# Supplementary Note: Replacements in a Minibinder against a Carrier Domain-Containing Protein

The most distinctive residue of this site is a phenylalanine on a target helix, its greasy aromatic ring open to a partner. Around it lie other hydrophobic side chains and a rim of charged ones, both acidic and basic. The target is a carrier domain-containing protein from Lachnospiraceae, and the sequence used may be one domain of it. The binder is a 93-residue minibinder with three helices. Everything said here about structure or binding comes from computation; none of it has been measured.

Target sequence: MRKSDIVEEIVVLLKNKFGVQSKDIGHISLLDPEIGMLPRDLFTLFFDLQKKYGIKFVESDVIDKRFDYFNELTEIVYQKIKEKNS

Starting design: MSEDDEEVTDEDLENFEKELNELEKEFKSGKRDKEFLKKFKKLKKFRKKVVRQALNLDEDEEPSKIYRYAMAFKDYFRDLREIEEYLEKEKKR

Folding the sequences together gives this model.
């Protein structure tokens, strides 16, 4: 699975389930008021992504990375998928 | 070890907020001594505990419990992340 495929799928998920528009979301936190994603939505997103890709987020994904930014989140997901398939 | 497995309470989060606010004031004033670093390390340990517990929550958990952990992510961890990144830059200088 290519990273671009994952990016597209997460964009669709954010738009359809969480009402987040895809334009310019990579530059600010998903929790920023301009994007309007609630903290509960972020948890729901984590659960959805774990189920969708069969991956598990760990503490370092949240603490050591900017998990709340779209570009970082997609990279985390991509790396988790690569680790799973190795 | 057993204390690390205890569920985070509302009181725990209130204490964390107070301690973080104090640490931020000390940080802005330029304090970097052993006492400051000890407080910083304590708050990072608490953050790790909260994140671990949050990642182990079920989708079916009580809404008030979900809210408790979500608020910790929004308000407290972003502020602690800023301090952490600044200190890492100082370490490399």
């Amino acid at each position: 699975m290519r990273k671009s495929d994952i990016v597209e799928e997460i964009v669709v998920l954010l738009k359809n389930k969480f009402g987040v528009q895809s334009k310019d979301i990579g530059h600010i936190s998903l929790l920023d008021p301009e994007i309007g994603m609630l903290p509960r939505d972020l948890f729901t997103l984590f659960f959805d992504l774990q189920k969708k890709y069969g991956i598990k987020f760990v503490e370092s994904d949240v603490i050591d990375k900017r998990f709340d930014y779209f570009n970082e989140l997609t990279e985390i997901v991509y790396q988790k998928i690569k680790e799973k398939n190795s | 070890m057993s204390e690390d497995d205890e569920e985070v309470t509302d009181e725990d989060l209130e204490n964390f907020e107070k301690e973080l606010n104090e640490l931020e004031k000390e940080f802005k004033s330029g304090k970097r001594d052993k006492e400051f670093l000890k407080k910083f390390k304590k708050l990072k340990k608490f953050r790790k505990k909260v994140v671990r517990q949050a990642l182990n929550l079920d989708e079916d958990e009580e809404p008030s419990k979900i809210y408790r952990y979500a608020m910790a992510f929004k308000d407290y961890f972003r502020d602690l992340r800023e301090i952490e990144e600044y200190l890492e830059k100082e370490k490399k200088r």

The phenylalanine is target Phe43. In the starting model, binder helix 3 lays Ile66, Tyr69 and Phe73 against it, while Ala54 and Leu57 approach from the end of helix 2 and the loop that follows. Further along helix 2, Val51 and Leu55 cover target Val62 and its neighbours. Charged pairs frame this core: binder Arg52 with target Glu59, binder Glu59 with target Lys51, binder Arg81 with target Asp68, and binder Glu85 with target Arg66.

Each round below tests a set of replacements on the current lead, the best design so far.

## Round 1: Phe73→Gln and Arg81→Glu

Both positions are on binder helix 3. Phe73 lies against target Phe43, Val62 and Phe67. Arg81 stacks on target Arg66 and forms a salt bridge with target Asp68.

The pair is predicted to bind more weakly, so the starting design remains the lead. The model does not place either new side chain reliably, so no new contacts can be read. A likely reason is that glutamine is a poor substitute for an aromatic ring among hydrophobic residues, while glutamate brings negative charge towards Asp68.

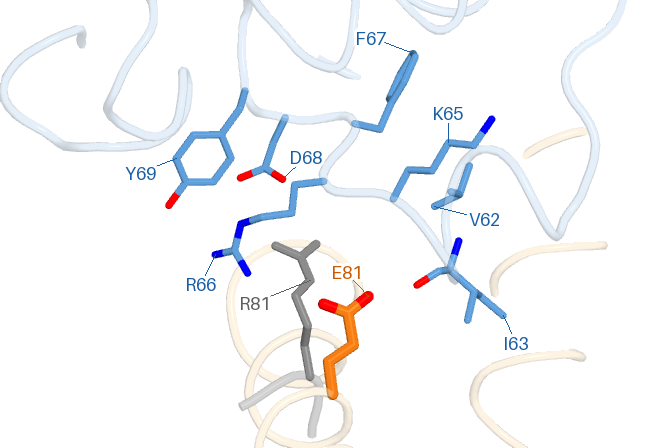
Close-up of Arg81→Glu near target Arg66 and Asp68, with the old side chain gray, the new one orange and the target's residues blue. The close-ups each come from a single predicted structure, whose polar contacts are dashed; the text goes by what most predictions agree on, which may be fewer bonds.

## Round 2: Tyr67→Glu and Phe73→Tyr

Tyr67, near the start of helix 3, only grazes target Arg40. Phe73 is again the ring set against target Phe43, Val62 and Phe67.

This version is superior by the score and becomes the current lead. Glu67 now forms a salt bridge with target Arg40. Tyr73 rests on target Leu31, Val62, Phe67 and Asp68, and hydrogen-bonds to Asp68. Elsewhere, Leu55 gains target Phe46 and Leu57 loses Phe43. Both replacements plausibly help, since each adds a polar partner and tyrosine keeps the aromatic ring, but their shares cannot be separated.

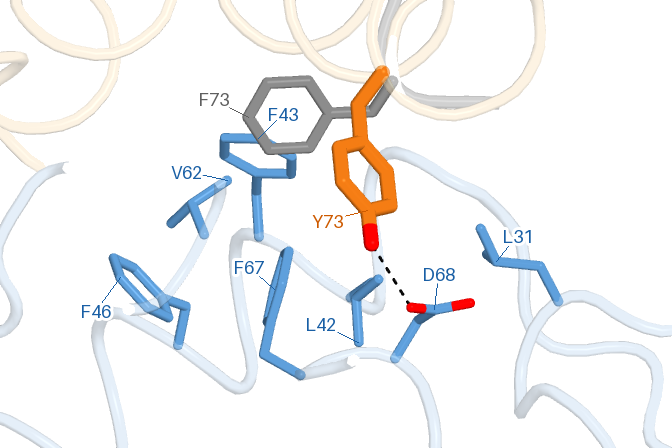
Close-up of Phe73→Tyr beside target Phe43, Val62, Phe67 and Asp68.

## Round 3: Arg52→Glu, Glu59→Asp and Tyr73→Val

Arg52, on helix 2, pairs with target Glu59. Binder Glu59, in the loop between helices 2 and 3, pairs with target Lys51. Tyr73 has the contacts gained in the previous round.

The triple replacement is predicted to be damaging, and the lead stays as it was. None of the three new residues has a dependable position in the model. The chemistry offers a probable explanation: Glu52 would face an acidic residue, and valine has neither the ring nor the hydroxyl of Tyr73.

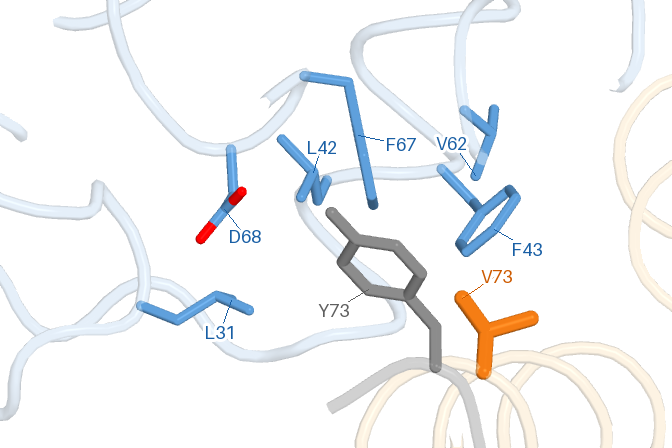
Close-up of Tyr73→Val, with target Leu31, Phe43, Val62 and Asp68 among the residues drawn.

## Round 4: Glu67→Ser and Arg81→Ile

Glu67 holds its salt bridge to target Arg40. In the current lead, Arg81 stacks on target Arg66 despite the like charge and hydrogen-bonds to the backbone of target Lys65.

Predicted affinity decreases by a large margin, and the replacements are dropped. The new side chains cannot be placed with confidence. Serine carries no charge to offer Arg40, and isoleucine cannot hydrogen-bond through its side chain, so the loss of polar partners is a reasonable inference for the pair.

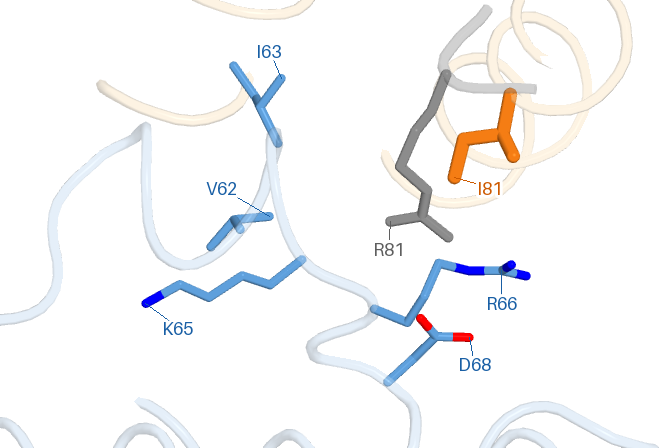
Close-up of Arg81→Ile near target Lys65, Arg66 and Asp68.

## Round 5: Glu59→Arg and Tyr73→Ser

The loop residue Glu59 still pairs with target Lys51, and Tyr73 still combines ring packing with its hydrogen bond to target Asp68.

By the score, this design is inferior, and the lead is unchanged. Once more the model gives no trustworthy placement for the new residues. Arginine would set positive charge towards Lys51, and serine is too small to replace the ring; either could contribute.

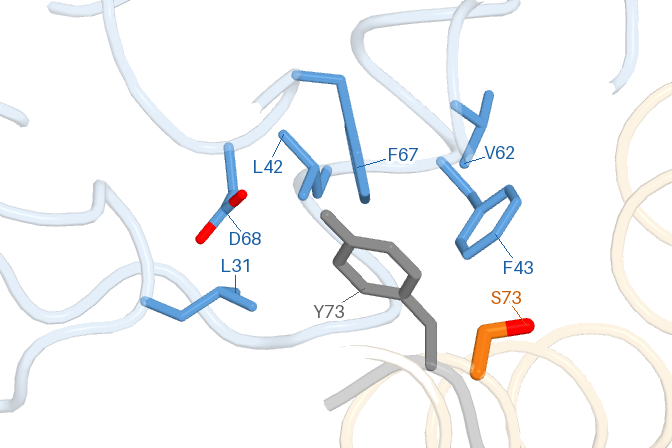
Close-up of Tyr73→Ser, with target Leu31, Phe43, Val62 and Asp68 among the residues drawn.

## Round 6: Arg52→Lys, Glu61→Ser and Asp75→Asn

Arg52 packs against target Glu59 and forms a salt bridge with it. Glu61, in the loop, and Asp75, on helix 3, have no steady target contact.

The trio is predicted to stabilize the complex and is carried forward. Yet Lys52 only grazes Glu59, so the old salt bridge is gone, and positions 61 and 75 still touch nothing. The visible gains are elsewhere: Leu57 and Ile66 both settle on target Phe47. The contacts do not show which replacement is responsible.

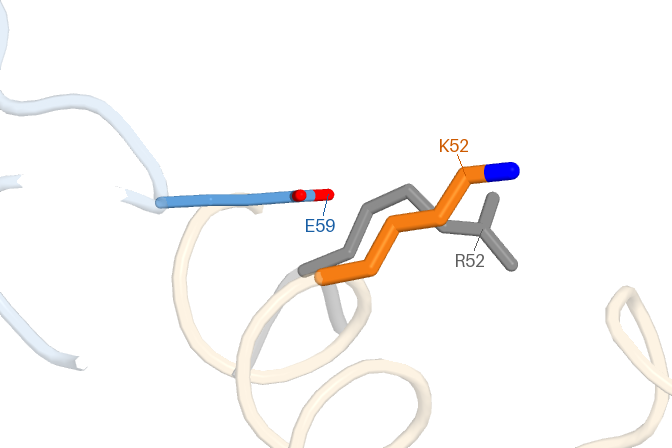
Close-up of Arg52→Lys beside target Glu59.

## Round 7: Tyr69→Leu and Glu85→Asn

Tyr69 makes slight contact with target Phe43 in this lead. Glu85, further along helix 3, forms a salt bridge with target Arg66.

The outcome is a predicted drop in affinity, and both replacements are set aside. Leu69 touches Phe43 as lightly as tyrosine did, whereas Asn85 has no steady contact. Leu55 also loses a backbone hydrogen bond to target Lys56, and Ile66 leaves Phe43. The missing charge at position 85 is a likely factor, though not an isolated one.

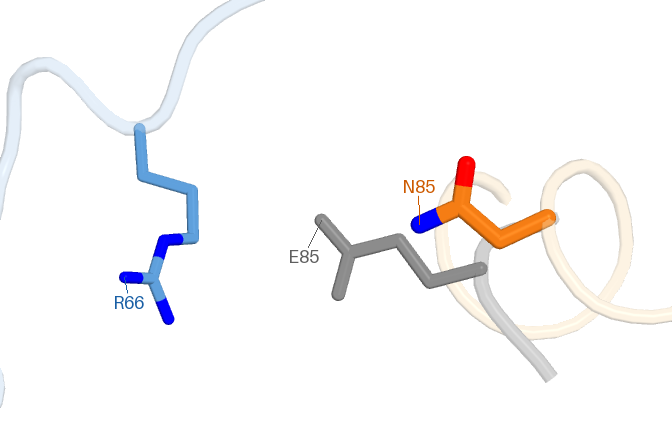
Close-up of Glu85→Asn beside target Arg66.

## Round 8: Leu57→Glu and Lys74→Met

Leu57, in the loop after helix 2, packs on target Phe47. Lys74, on helix 3, lies over target Leu31 and Pro39.

The complex is predicted to be strongly destabilized, so the lead holds. Glu57 barely reaches Phe47, and Met74 keeps Pro39 but gives up Leu31. Charge facing an aromatic, hydrophobic residue probably explains part of the loss, though Lys74→Met may add to it.

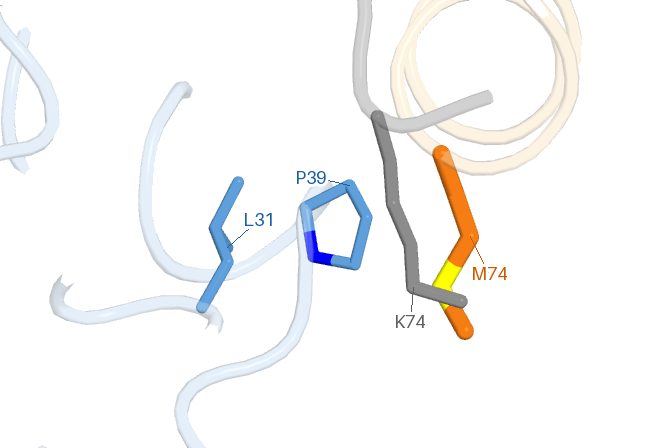
Close-up of Lys74→Met beside target Leu31 and Pro39.

## Round 9: Lys41→Glu, Asn56→Lys and Arg93→Gln

Lys41 and Asn56 are on helix 2, and Arg93 is the last residue of the chain. None has a steady contact with the target.

These replacements are predicted to be advantageous together, and they join the current lead. The new residues do not touch the target either, and no other contact changes. The interface therefore does not explain the gain.

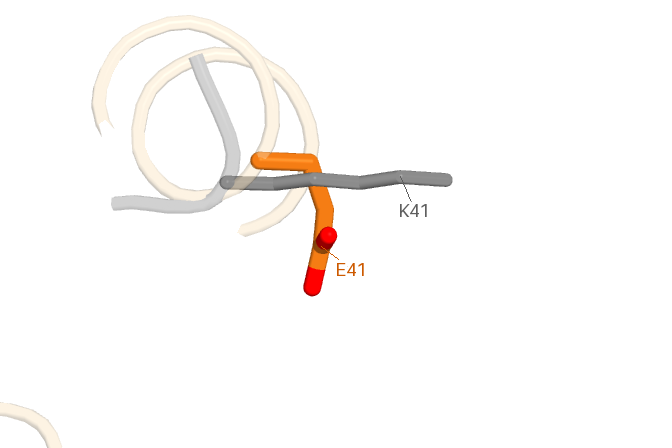
Close-up of Lys41→Glu, with no target residue close enough to be drawn.

## Round 10: Glu67→Lys and Tyr73→Leu

Glu67 pairs with target Arg40. Tyr73 now packs on target Leu31, Leu42, Phe43, Val62, Phe67 and Asp68, with its hydrogen bond to Asp68 intact.

The new version is predicted to bind more weakly and is not kept. Lys67 loses its partner, as expected for positive charge opposite arginine, and Leu73 retains only Phe43. Ala54 gains Phe43 and Phe77 gains Val62 and Phe67, while Ile66 loses Phe47. The added hydrophobic contacts evidently do not compensate in the prediction.

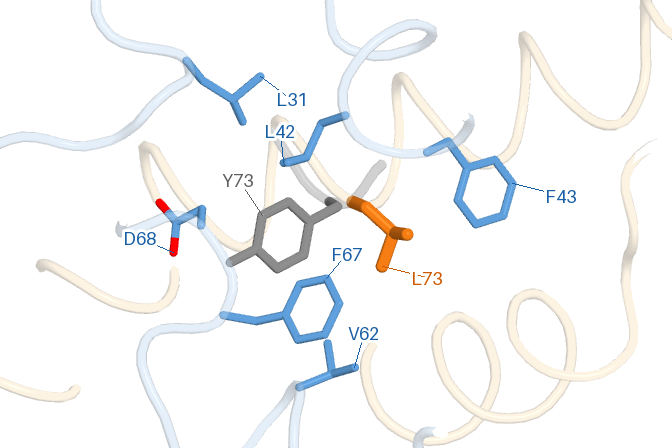
Close-up of Tyr73→Leu, with target Leu31, Phe43, Val62 and Asp68 among the residues drawn.

## Round 11: Asp12→Glu and Tyr86→Gln

Asp12 is on helix 1 and Tyr86 is near the end of helix 3. Neither has a steady target contact.

The pair is tolerated, with predicted affinity essentially level, and the lead is retained. The new residues also stay clear of the target, in keeping with the flat result.

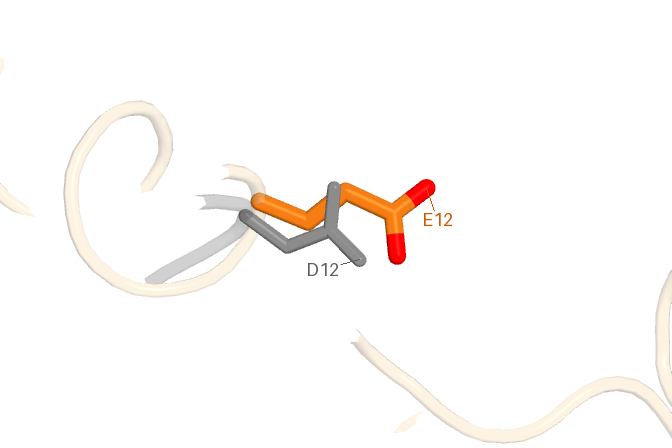
Close-up of Asp12→Glu, with no target residue close enough to be drawn.

## Round 12: Met1→Pro, Asn21→Ser and Glu88→Lys

These positions lie at the start of the chain, on helix 1 and late on helix 3. All three are without steady target contact.

The score barely moves, and the lead is again retained. The replacements remain off the interface. Leu55 picks up target Phe46, but this brings no clear predicted benefit.

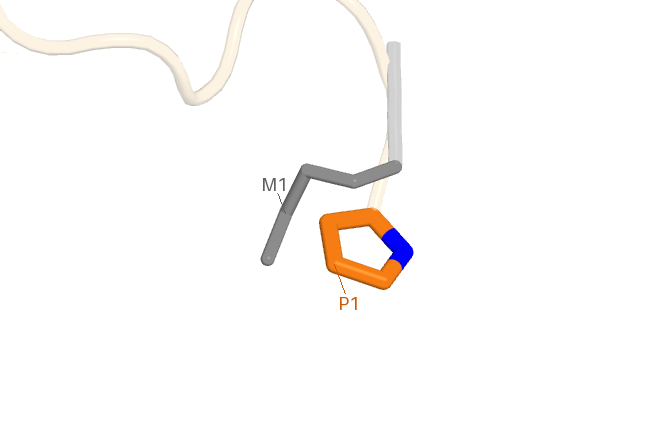
Close-up of Met1→Pro, with no target residue close enough to be drawn.

## Round 13: Asp60→Asn and Phe77→Val

Asp60 is in the loop before helix 3, and Phe77 is on that helix. Neither makes steady contact with the target.

Predicted affinity increases, and the pair enters the current lead. Val77 lightly touches target Val62, and Ala54 packs on Phe43, while Lys48 leaves target Glu59. These shifts are modest, and the cause remains open.

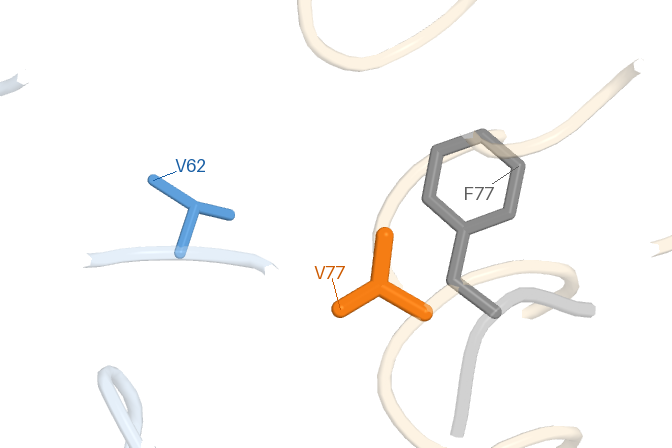
Close-up of Phe77→Val beside target Val62.

## Round 14: Asp12→Glu and Tyr76→Ala

Asp12 returns, this time with Tyr76 of helix 3. Both lack steady target contact.

This combination is predicted to be damaging and is discarded. Although neither new residue meets the target, Tyr69 loses its packing on Phe43, and Tyr73 loses its packing on Leu31 and Asp68. Asp12→Glu is tolerated in Round 11, so suspicion falls on Tyr76→Ala; losing a large ring may disturb its neighbours on the helix.

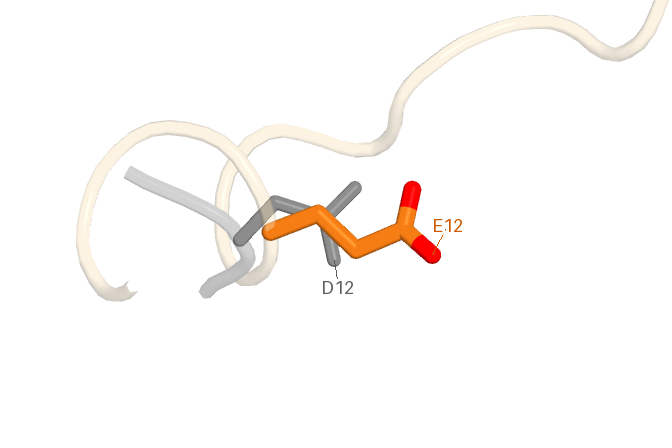
Close-up of Asp12→Glu, with no target residue close enough to be drawn.

## Round 15: Val51→Glu, Lys52→Leu and Tyr69→Ser

Val51, on helix 2, packs on target Glu59, Val62 and Ile63. Its neighbour Lys52 grazes Glu59, and Tyr69 packs on Phe43.

The triple is inferior by the score, leaving the lead in place. Glu51 keeps Ile63 and hydrogen-bonds to the backbone of target Asp64, but sits near that residue's like charge. Leu52 packs on Glu59 and Ile63, and Ser69 barely meets Phe43. Arg47 gains a salt bridge with Asp64, and Ala54 and Leu55 gain Phe46, while Ile66 loses Phe43 and Tyr73 loses Val62. Lost hydrophobic cover over Val62 and Phe43 is the likeliest reason.

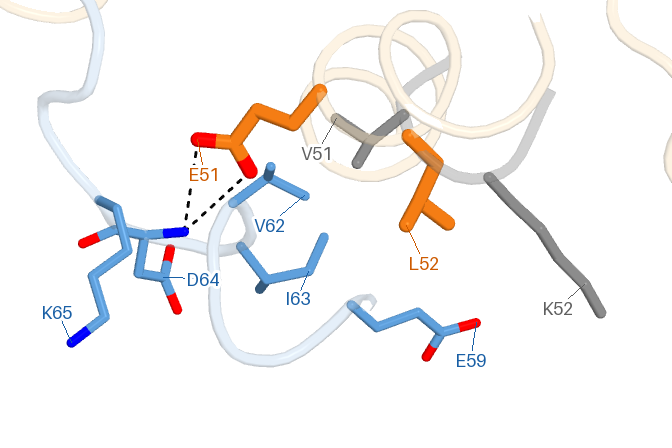
Close-up of Val51→Glu and Lys52→Leu, with target Glu59, Val62, Ile63 and Asp64 among the residues drawn.

## Round 16: Asn15→Lys and Asp79→Lys

Asn15 is on helix 1 and Asp79 on helix 3, both without steady target contact.

The pair is predicted to bind more tightly and becomes the lead. The two lysines do not reach the target, but Arg78, beside position 79, now forms a salt bridge with target Asp68. Removing a nearby negative charge may free Arg78 for that pairing.

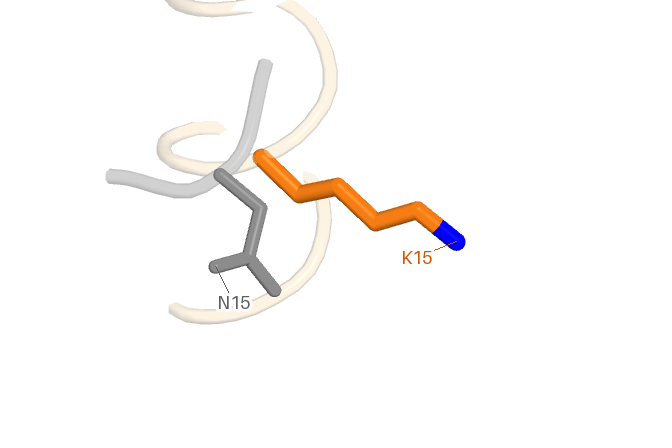
Close-up of Asn15→Lys, with no target residue close enough to be drawn.

## The best design

The design from Round 16 is the best overall, with a predicted affinity far above that of the starting design.

Final design: MSEDDEEVTDEDLEKFEKELNELEKEFKSGKRDKEFLKKFEKLKKFRKKVVKQALKLDENSEPSKIERYAMAYKNYVRKLREIEEYLEKEKKQ

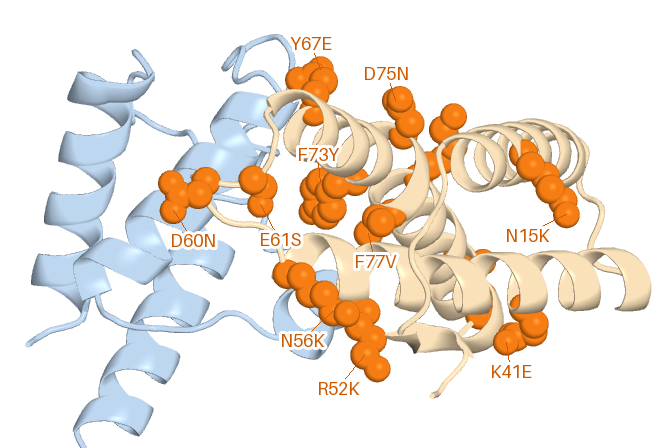
The whole final complex, with the target pale blue, the binder pale orange and the side chains that differ from the start shown as orange spheres.

## What this target wants from a binder

The predictions favor a hydrophobic core ringed by matched charges. Every round combines replacements, so these lessons are tendencies rather than isolated effects.

Position 73 is the most thoroughly tested. Tyrosine, which joins ring packing to a hydrogen bond with target Asp68, is favored; glutamine, valine, serine and leucine all appear in weaker designs. Around it, the predictions favor keeping Leu57, Ile66 and Tyr69 near target Phe43 and Phe47, and Val51 and Leu55 over the patch around Val62. Charge at position 57 or 51 is best avoided.

At the rim, acidic residues suit positions 67 and 85, facing target Arg40 and Arg66, and glutamate suits position 59, facing Lys51. Arginines at 78 and 81 suit Asp68. At position 52, lysine appears in a better design than arginine despite a weaker contact, while glutamate and leucine appear in worse ones.

Residues away from the interface also matter: several sets there accompany predicted gains that contacts do not explain, and Tyr76 seems worth keeping.